Student: What surface of the target does this binder cover?

Tutor: The target is a cupin from Actinomycetota, and the binder, an antibody Fv, lies across several of its strands and the adjoining loops. The surface mixes exposed backbone, hydrophobic side chains and charged residues.

Student: Here is the target sequence: MQPFTAFTDLTNEMAIPTDGTLSRVLFRDERIRVVGFAFDVDQELTEHTAASAAVIQVVSGRLRLTLGGESIDLGPTGWVYMAPGLPHSVVAAEPTVMLLTMLPARTETA

And here is the starting design: VH: QVQLVQSGAEVKKPGASVKVSCKAFGYTFTDSGIHWVRQAPGQGLEWVGWINQPDNVVNYAQKFQGRVTMTRDTSISTAYMELSRLRSDDTAVYYCARQIVGELYLDIWGQGTMVTVSS VL: DIQMTQSPSSVSASVGDRVTIACRASENFNSVLNWYQQRPGKAPQLLIYAASSTYSGVPSRFSGSGSGTDFTLTINSLQPEDFATYYCQQMDDFFVTFGGGTKLEIK

Backbone model:
């Protein structure tokens, strides 16, 4: 096992499907899980919550996020942190590659 | 009665593609995801991937990235798995299996589709 | 990726025996552990989900236990129809991993 994992161009790892969305686990260990999503235009992840905190970044394209009832536009260079349990939804305004970095809950206390 | 019924056995040559269907009965098709699992003769179960149905999100096992496509036709309650550039080690029984949204188990399995890849 | 190790790979037993099958995950991150039975020539069938919950219609002689990375399927008082292969499975929102299977044979 190498001590690092690298993707020099995430768009080469994530083909955007026609009229659908592809998700792909890019990396995971006990500390993080990194998932790539490739959306065709108008595809969405309908409102839900997750137990893990997470960070959303856009690699290419553009998303409209709803975060706890507030709406924002997110493009390349944008960065969003979501606390555990935050209701959120995602809509792709154009064909989009999104990077989701999940921070699993720690069990260090009894 | 809840069940998944798969298309019939296929014999293919190396380099070809195969498309297996899985038709759902007795439940609202879009309330559940469909997983695909294969089993080579005399071997264990190997997950291929799944399609999540409210949002039409697919996720494939790393081994199959670039060779597999999972789709659905909601008008006929049918899921599909297409595997391309077939090779002899793709010979297996391919199962579809249901995951109810919100649950983390596969409760209903299709009967399986034998795909044989030989020259 | 998570590896699932089942032991033993096979076991011989008699009708009426108690059998225990083990499953170990290489790690556990908000995943559930399920157990499936596969009779020869048939599709797998769900037995146990979430480590210890019995699926509808599954006989009470099947029970699951364990947590973290170590899990056990127990079959009390084996019946003739229980001679099959058993698979553990880890599952979360993004991937699924099966154990290698344990073949239960009649002695």
């Amino acid at each position: 096992m190498q001590p690092f994992t690298a993707f020099t161009d995430l768009t080469n790892e994530m083909a955007i499907p026609t009229d659908g969305t592809l998700s792909r686990v890019l990396f995971r260990d006990e500390r993080i899980r990194v998932v790539g999503f490739a959306f065709d235009v108008d595809q969405e992840l309908t409102e839900h919550t997750a137990a893990s905190a997470a960070v959303i970044q856009v690699v290419s394209g553009r998303l409209r996020l709803t975060l706890g009832g507030e709406s924002i536009d997110l493009g390349p260079t944008g960065w969003v942190y979501m606390a555990p349990g935050l209701p959120h939804s995602v809509v792709a305004a154009e064909p989009t590659v999104m990077l989701l970095t999940m921070l699993p809950a720690r069990t260090e206390t009894a | 009665q809840v069940q998944l019924v798969q298309s019939g056995a296929e014999v293919k040559k190396p380099g070809a593609s195969v498309k297996v269907s899985c038709k759902a009965f007795g439940y609202t098709f879009t309330d559940s995801g469909i997983h695909w699992v294969r089993q080579a003769p005399g071997q264990g179960l190997e997950w291929v991937g799944w399609i999540n149905q409210p949002d039409n999100v697919v996720n494939y096992a790393q081994k199959f990235q670039g060779r597999v496509t999972m789709t659905r036709d909601t008008s006929i309650s049918t899921a599909y798995m297409e595997l391309s550039r077939l090779r002899s080690d793709d010979t297996a029984v391919y199962y579809c299996a249901r995951q109810i949204v919100g649950e983390l188990y596969l409760d209903i399995w299709g009967q399986g589709t034998m795909v044989t890849v030989s020259s | 990726d998570i590896q699932m190790t089942q032991s033993p790979s096979s076991v011989s037993a008699s009708v009426g025996d108690r059998v225990t099958i083990a499953c170990r995950a290489s790690e556990n991150f908000n995943s559930v552990l399920n157990w499936y039975q596969q009779r020869p020539g048939k599709a797998p069938q769900l037995l146990i989900y979430a480590a210890s919950s019995t699926y509808s219609g599954v006989p009470s002689r099947f029970s699951g236990s364990g947590s973290g990375t170590d899990f056990t399927l127990t079959i009390n008082s084996l019946q003739p129809e229980d001679f099959a292969t058993y698979y553990c499975q880890q599952m979360d929102d993004f991937f699924v991993t099966f154990g290698g299977g344990t073949k239960l044979e009649i002695k």

How should I read the results?

Tutor: Every structure and effect comes from comparing computed models of the complex, so nothing here is measured. Binder residues are marked VH or VL, and numbering runs sequentially along each chain rather than following an antibody scheme.

Student: VH Asp55, in CDR-H2, rests against target Glu44, Leu45 and Thr46, and hydrogen-bonds to the backbone and side chain of Thr46. Would you expect VH D55P to loosen the binder's hold?

Tutor: Yes, the predicted hold is far looser, so the starting design stays. The mutant cannot be placed on the target with confidence, which leaves no new contacts to read. Proline cannot make those side-chain hydrogen bonds, and its ring may also distort the loop.

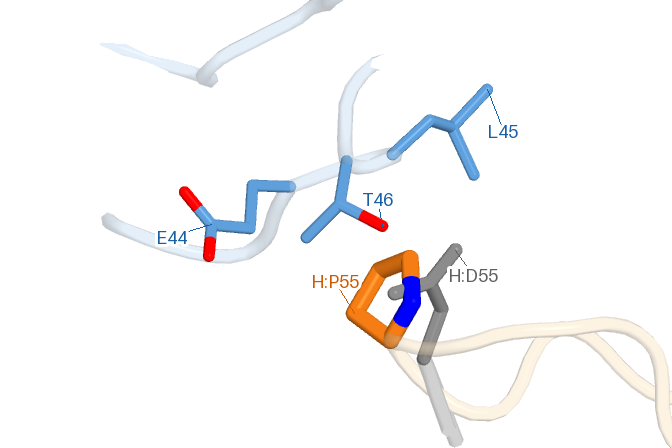
VH D55P beside target Glu44, Leu45 and Thr46, with the old side chain gray, the new one orange and target residues blue. Dashes in these pictures mark polar contacts in a single prediction; the discussion ignores those that don't recur across predictions.

Student: In CDR-L3, VL Phe94 lies on target Val25, Val35, Phe37 and Met102, and VL Phe95 on Arg28. Does VL F94Y+F95L reduce affinity?

Tutor: No, predicted affinity stays about the same, and the pair is not adopted. VL Tyr94 keeps those partners except Val25, VL Leu95 still meets Arg28, and VL Phe29 loses target Glu30. Both replacements probably preserve enough nonpolar bulk to do a similar job.

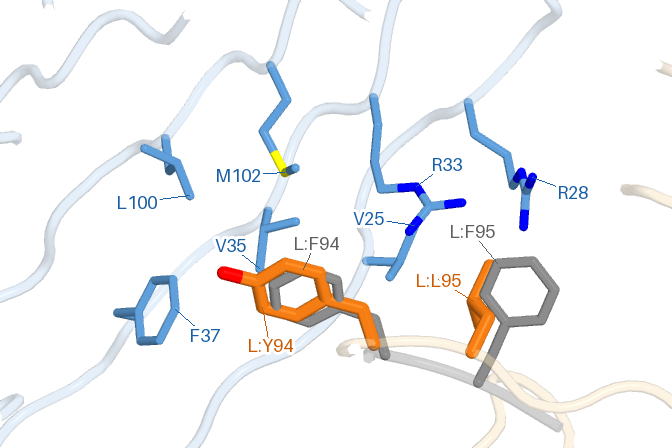
VL F94Y+F95L with target residues including Val25, Arg28, Val35, Phe37 and Met102.

Student: VL Ser53, in CDR-L2, has no steady contact with the target. Would the VL S53N mutant be preferred over the starting design?

Tutor: No, neither is predicted to bind better, so serine remains. Asparagine finds no partner either, as seems reasonable for a small polar exchange away from the interface.

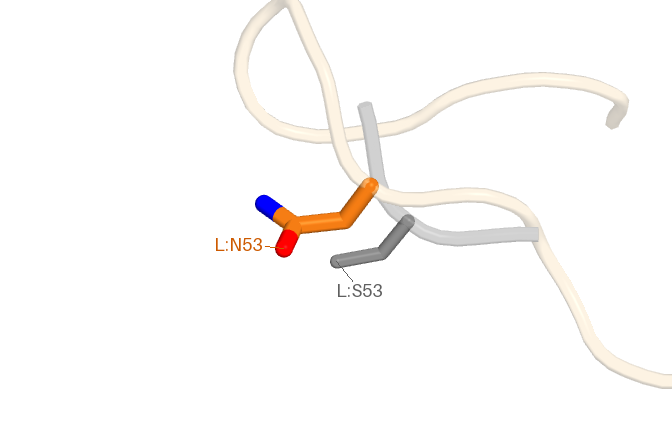
VL S53N, with no target residue close enough to draw.

Student: VH Val57, in CDR-H2, touches target Thr21. What's the binding verdict on VH V57H?

Tutor: Favorable: binding is predicted to be stronger, making this the best design so far. Histidine keeps Thr21, reaches target Ser23, Phe37 and Leu45, and hydrogen-bonds to Ser23. VH Val58 gives up a bond to that serine, and the contacts of VL Phe29 shift. The larger, polar ring plausibly suits a spot where a hydroxyl sits beside hydrophobic groups.

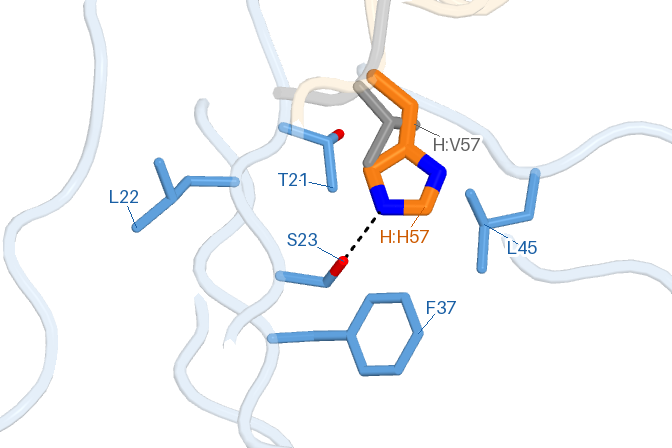
VH V57H with target Thr21, Leu22, Ser23, Phe37 and Leu45.

Student: In this design VH Asp55 still bonds to target Thr46, but sits near Glu44, another negative charge. What does VH D55Y do to affinity?

Tutor: It sharply reduces predicted affinity, so aspartate stays. Tyrosine touches Thr46 and hydrogen-bonds to it, but loses the bond to its backbone and the contacts with Glu44 and Leu45. The ring probably cannot fit as aspartate does, outweighing any relief from charge repulsion.

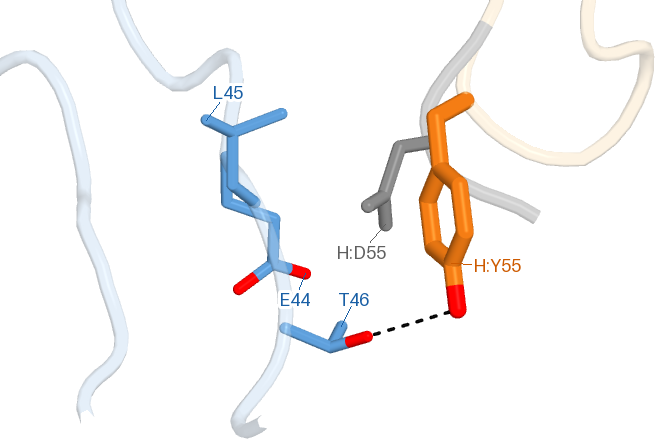
VH D55Y with target Glu44, Leu45 and Thr46.

Student: VH D55A puts a small side chain in place of that same aspartate against target Glu44 to Thr46. Is this mutant a stronger binder?

Tutor: No, it is predicted to be weaker and is set aside. Alanine only grazes target Gln43 and Glu44, and the bonds to Thr46 disappear. Avoiding bulk is apparently not enough without a hydrogen-bonding group.

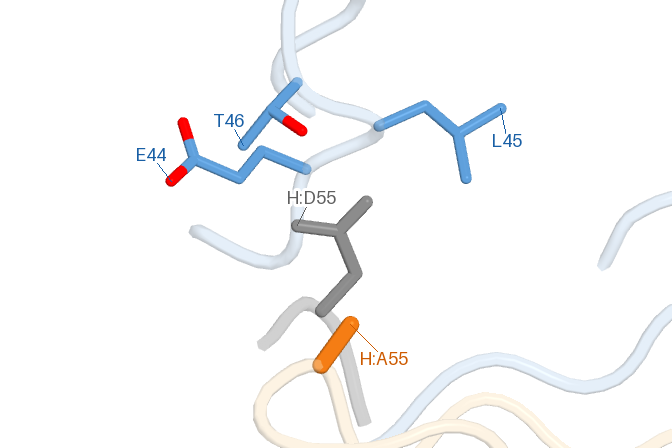
VH D55A with target Glu44, Leu45 and Thr46.

Student: VH Pro54 makes no lasting target contact, while VH His57 touches Thr21, Ser23, Phe37 and Leu45. Would you expect VH P54K+H57V to loosen the hold?

Tutor: No, the modelled hold tightens, and both substitutions carry forward. VH Lys54 leans on target Thr46, VH Val57 again touches only Thr21, and VH Val58 regains its bond to Ser23. Since valine is the starting residue and does less well than histidine beside proline, lysine is the likely source of the gain, through its new contact or a less constrained loop.

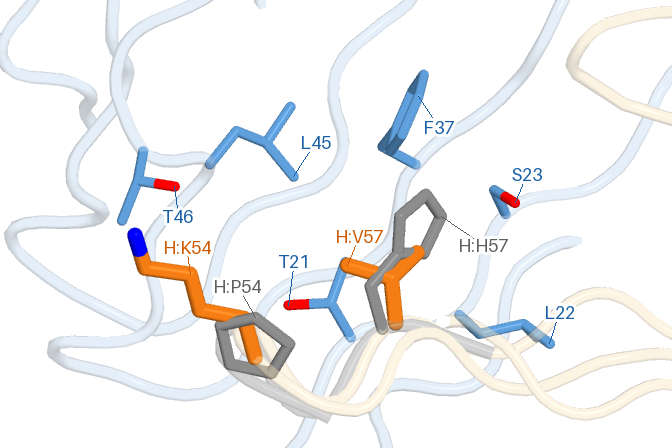
VH P54K+H57V with target Thr21, Leu22, Ser23, Phe37, Leu45 and Thr46.

Student: Next to that lysine, VH Asp55 contacts target Leu45 and bonds to Thr46. Does VH D55I reduce affinity?

Tutor: Yes, computed affinity falls steeply, and the mutant is dropped. Isoleucine touches Leu45 alone, and VH Asn59 loses its bond to the backbone of target Ser23. Hydrophobic contact seems a poor trade for the polar attachment to Thr46.

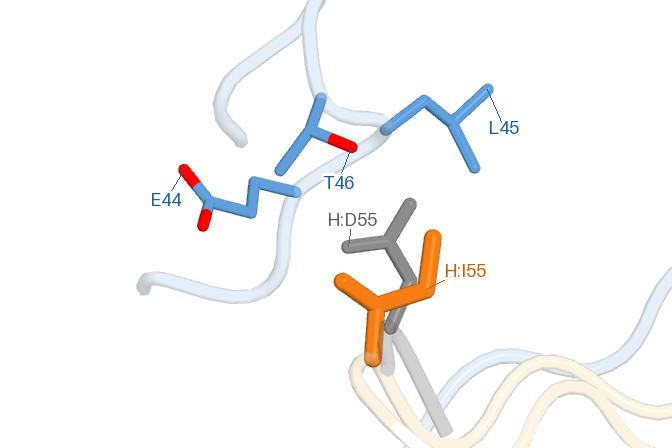
VH D55I with target Glu44, Leu45 and Thr46.

Student: VL Phe95 sits against target Arg28. Would VL F95M be preferred over the best design so far?

Tutor: Yes, it is predicted to bind better and is kept. Methionine meets target Val25, and neighboring VL Phe94 gains Arg33, while VL Phe29 trades its packing against Ile32 and Arg33 for Asp29. A flexible, unbranched chain may settle against this strand more easily than a rigid ring.

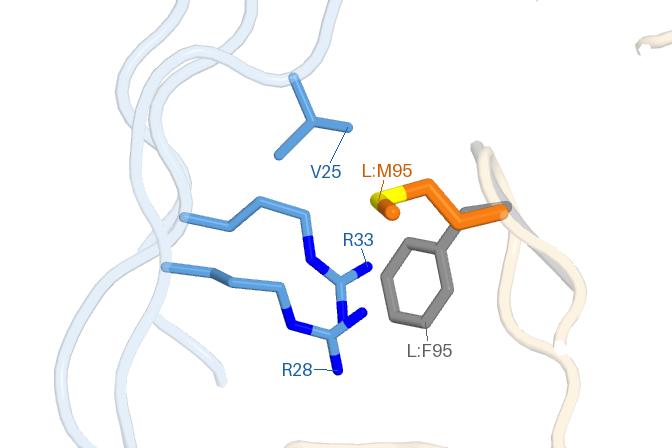
VL F95M with target Val25, Arg28 and Arg33.

Student: VL Asn30, in CDR-L1, touches target Pro104, and VL Met95 now touches Val25. What's the verdict on VL N30G+M95F?

Tutor: Unfavorable: predicted binding weakens, so neither is retained. Glycine has no stable contact, phenylalanine returns from Val25 to Arg28, and VL Phe94 loses target Arg33. Giving up methionine could explain the decline, though glycine's share cannot be separated.

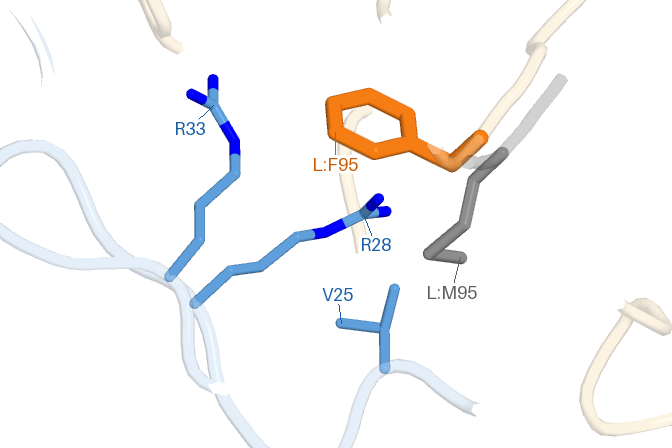
VL M95F with target Val25, Arg28 and Arg33.

Student: VH Asn52 is in CDR-H2 but has no consistent partner on the target. What does VH N52L do to affinity?

Tutor: It raises predicted affinity, and this mutant becomes the best design so far. Leucine has no consistent partner either, so the contacts do not explain the gain.

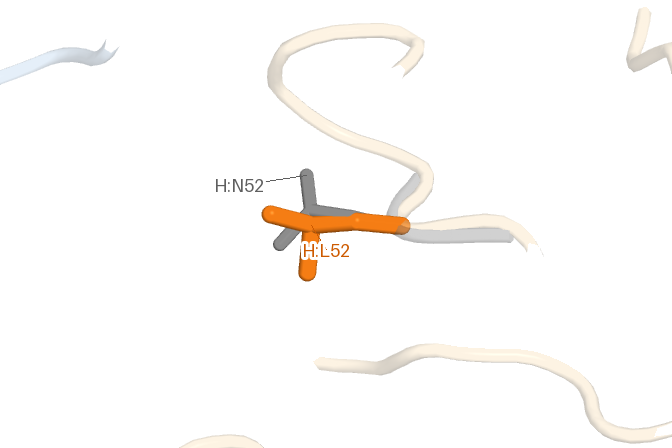
VH N52L, with no target residue near enough to show.

Student: VL Phe29, in CDR-L1, lies along target Arg28, Asp29 and Glu30, and its backbone bonds to Arg33. Is the VL F29R mutant a stronger binder?

Tutor: No, it is modelled as weaker, so phenylalanine stays. Arginine loses those contacts and puts its positive charge near target Arg28, while VL Phe94 parts from Arg33. Lost packing and repulsion probably both contribute, despite the acidic residues nearby.

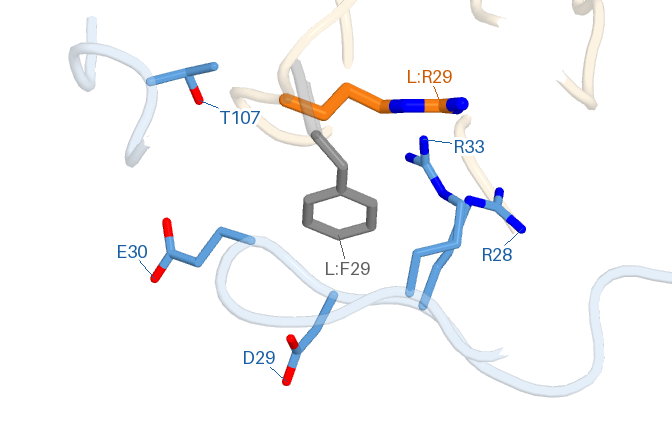
VL F29R with target Arg28, Asp29, Glu30, Arg33 and Thr107.

Student: VH Asp55 still spans target Glu44 to Thr46, but its own loop now carries Leu52, Lys54 and Val57. Would you expect VH D55A to loosen the hold in this setting?

Tutor: Yes, and the predicted loss is large this time, so aspartate remains. Alanine merely brushes target Gln43, and VH Lys54 also loses Thr46. The aspartate may help position its neighbor, which would make removing it costlier here.

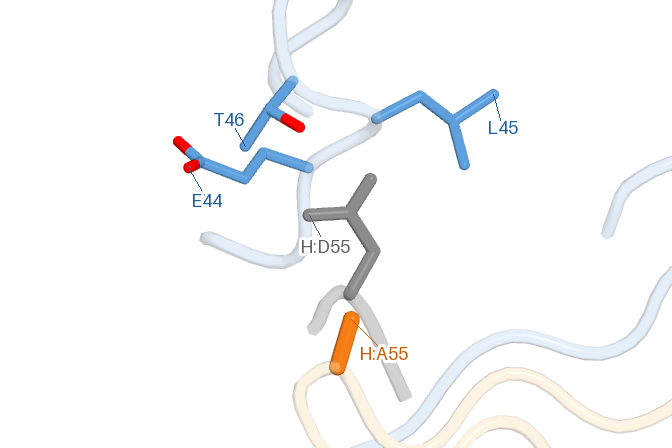
VH D55A beside target Glu44, Leu45 and Thr46.

Student: VL Thr54, in CDR-L2, has no steady target contact, and VL Met95 now lies against both Val25 and Arg28. Does VL T54L+M95I reduce affinity?

Tutor: No, computed affinity is essentially level, and the design is left unchanged. VL Leu54 gains no contact, and VL Ile95 keeps both of methionine's partners. That suggests another aliphatic side chain can serve there, at least in this pairing.

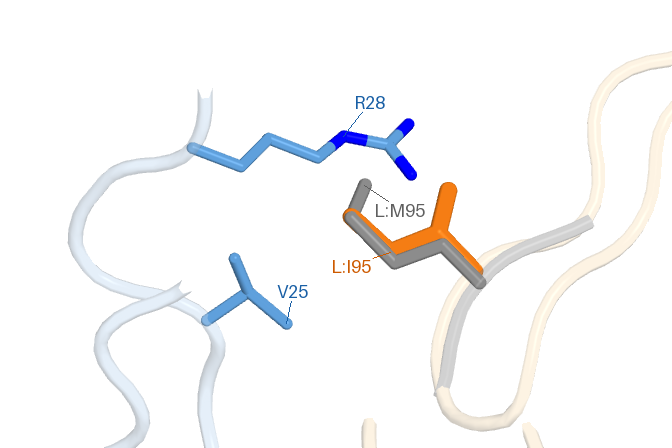
VL M95I with target Val25 and Arg28.

Student: VH Tyr105, in CDR-H3, has no regular contact with the target. Would VH Y105G + VL M95F, which also replaces the methionine on target Val25 and Arg28, be preferred?

Tutor: No, the best design so far is predicted to bind better and stays. Glycine makes no contact, phenylalanine keeps only Arg28, and VL Phe94 again loses target Arg33. The repeated pattern points toward phenylalanine, although removing the tyrosine could also unsettle CDR-H3.

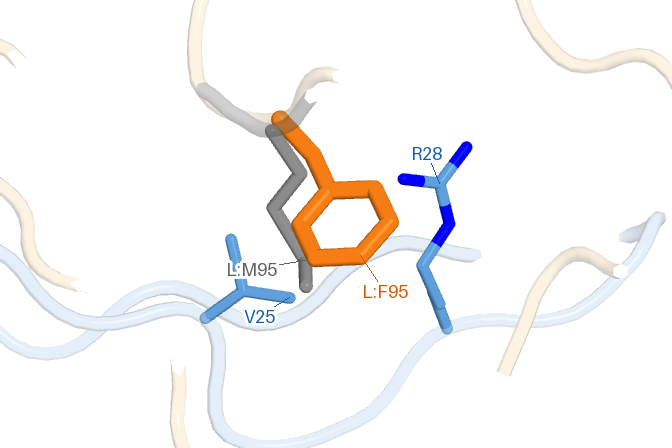
VL M95F with target Val25 and Arg28.

Student: VH D55N keeps the shape of the aspartate bonded to target Thr46 while removing its charge near Glu44. What's the binding verdict?

Tutor: Unfavorable: weaker binding is predicted, and it is not adopted. Asparagine only skims target Gln43 to Thr46, without the hydrogen bonds, and VH Lys54 slips off Thr46. The carboxylate, a stronger hydrogen-bond acceptor than the amide, seems to matter beyond its shape.

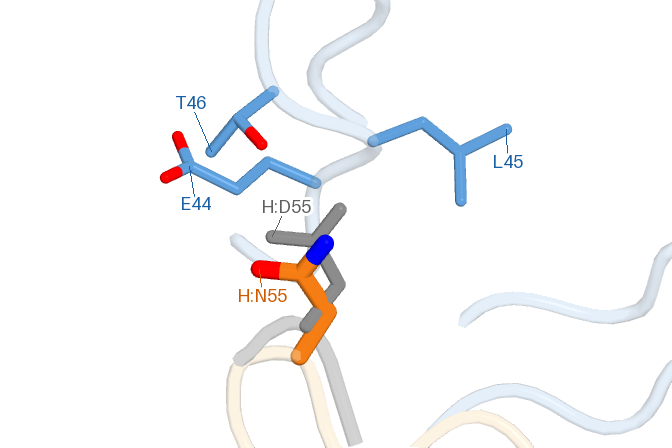
VH D55N with target Glu44, Leu45 and Thr46.

Student: VL Asp93, in CDR-L3, makes only glancing contact with target Arg33 and Met102. What does VL D93E do to affinity?

Tutor: It leaves predicted affinity about where it is, so aspartate is retained. Glutamate just brushes Met102. Lengthening a side chain with the same charge probably matters little at such a loosely engaged position.

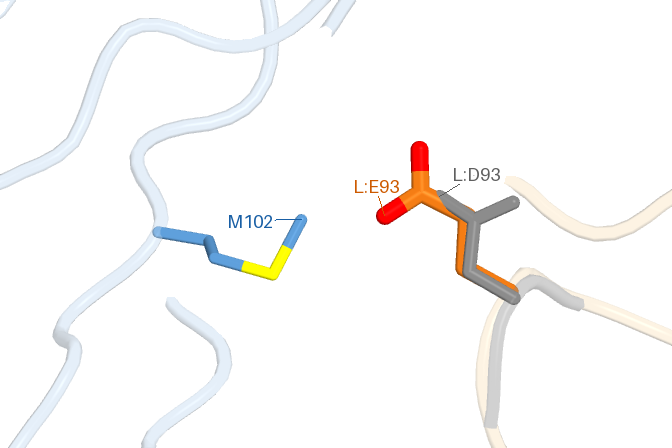
VL D93E with target Met102.

Student: VH Val57 touches target Thr21, and VH Asn59 hydrogen-bonds to the backbone and side chain of Ser23. Is VH V57T+N59W a stronger binder?

Tutor: No, it is predicted to be far weaker and is discarded. No reliable bound arrangement emerges, so its contacts are unknown. Tryptophan might break the bonds to Ser23 and crowd the neighboring backbone pairing, but neither substitution can be blamed alone.

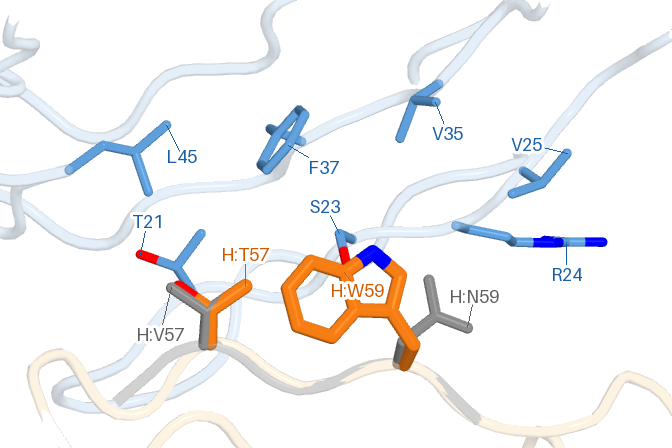
VH V57T+N59W laid onto the earlier design's pose, with target residues including Thr21, Ser23, Arg24 and Val25.

Student: Which design comes out best overall?

Tutor: The one carrying VH N52L+P54K and VL F95M. It is predicted to bind far better than the start, with a confidently modelled interface. Its sequence is: VH: QVQLVQSGAEVKKPGASVKVSCKAFGYTFTDSGIHWVRQAPGQGLEWVGWILQKDNVVNYAQKFQGRVTMTRDTSISTAYMELSRLRSDDTAVYYCARQIVGELYLDIWGQGTMVTVSS VL: DIQMTQSPSSVSASVGDRVTIACRASENFNSVLNWYQQRPGKAPQLLIYAASSTYSGVPSRFSGSGSGTDFTLTINSLQPEDFATYYCQQMDDFMVTFGGGTKLEIK

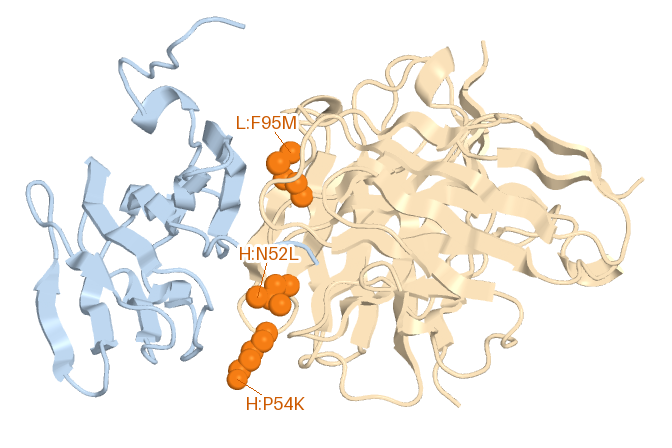
The whole final complex, with the target pale blue, the binder pale orange and side chains that differ from the start as orange spheres.

Student: So what does this target want from a binder?

Tutor: The predictions favor a polar grip from CDR-H2 and hydrophobic packing from the light chain. VH Asn56 and Val58 pair backbone to backbone with the target around Thr21 to Ser23, and VH Asn59 bonds to Ser23. The clearest preference is for VH Asp55 on target Thr46, despite nearby Glu44. Lysine is favored at VH 54, and leucine at VH 52 for reasons the contacts leave open.

On the light chain, the favored arrangement has an aromatic ring at VL 94 over target Val35, Phe37 and Met102, and another at VL 29 along Arg28 to Glu30. Methionine, or perhaps isoleucine, at VL 95 reaches target Val25. VL Asp92 forms salt bridges with target Arg28 and Arg33, though no mutant tests it.

The predictions argue against replacing VH Asp55, even with asparagine, putting arginine at VL 29, returning to phenylalanine at VL 95, or combining threonine at VH 57 with tryptophan at VH 59.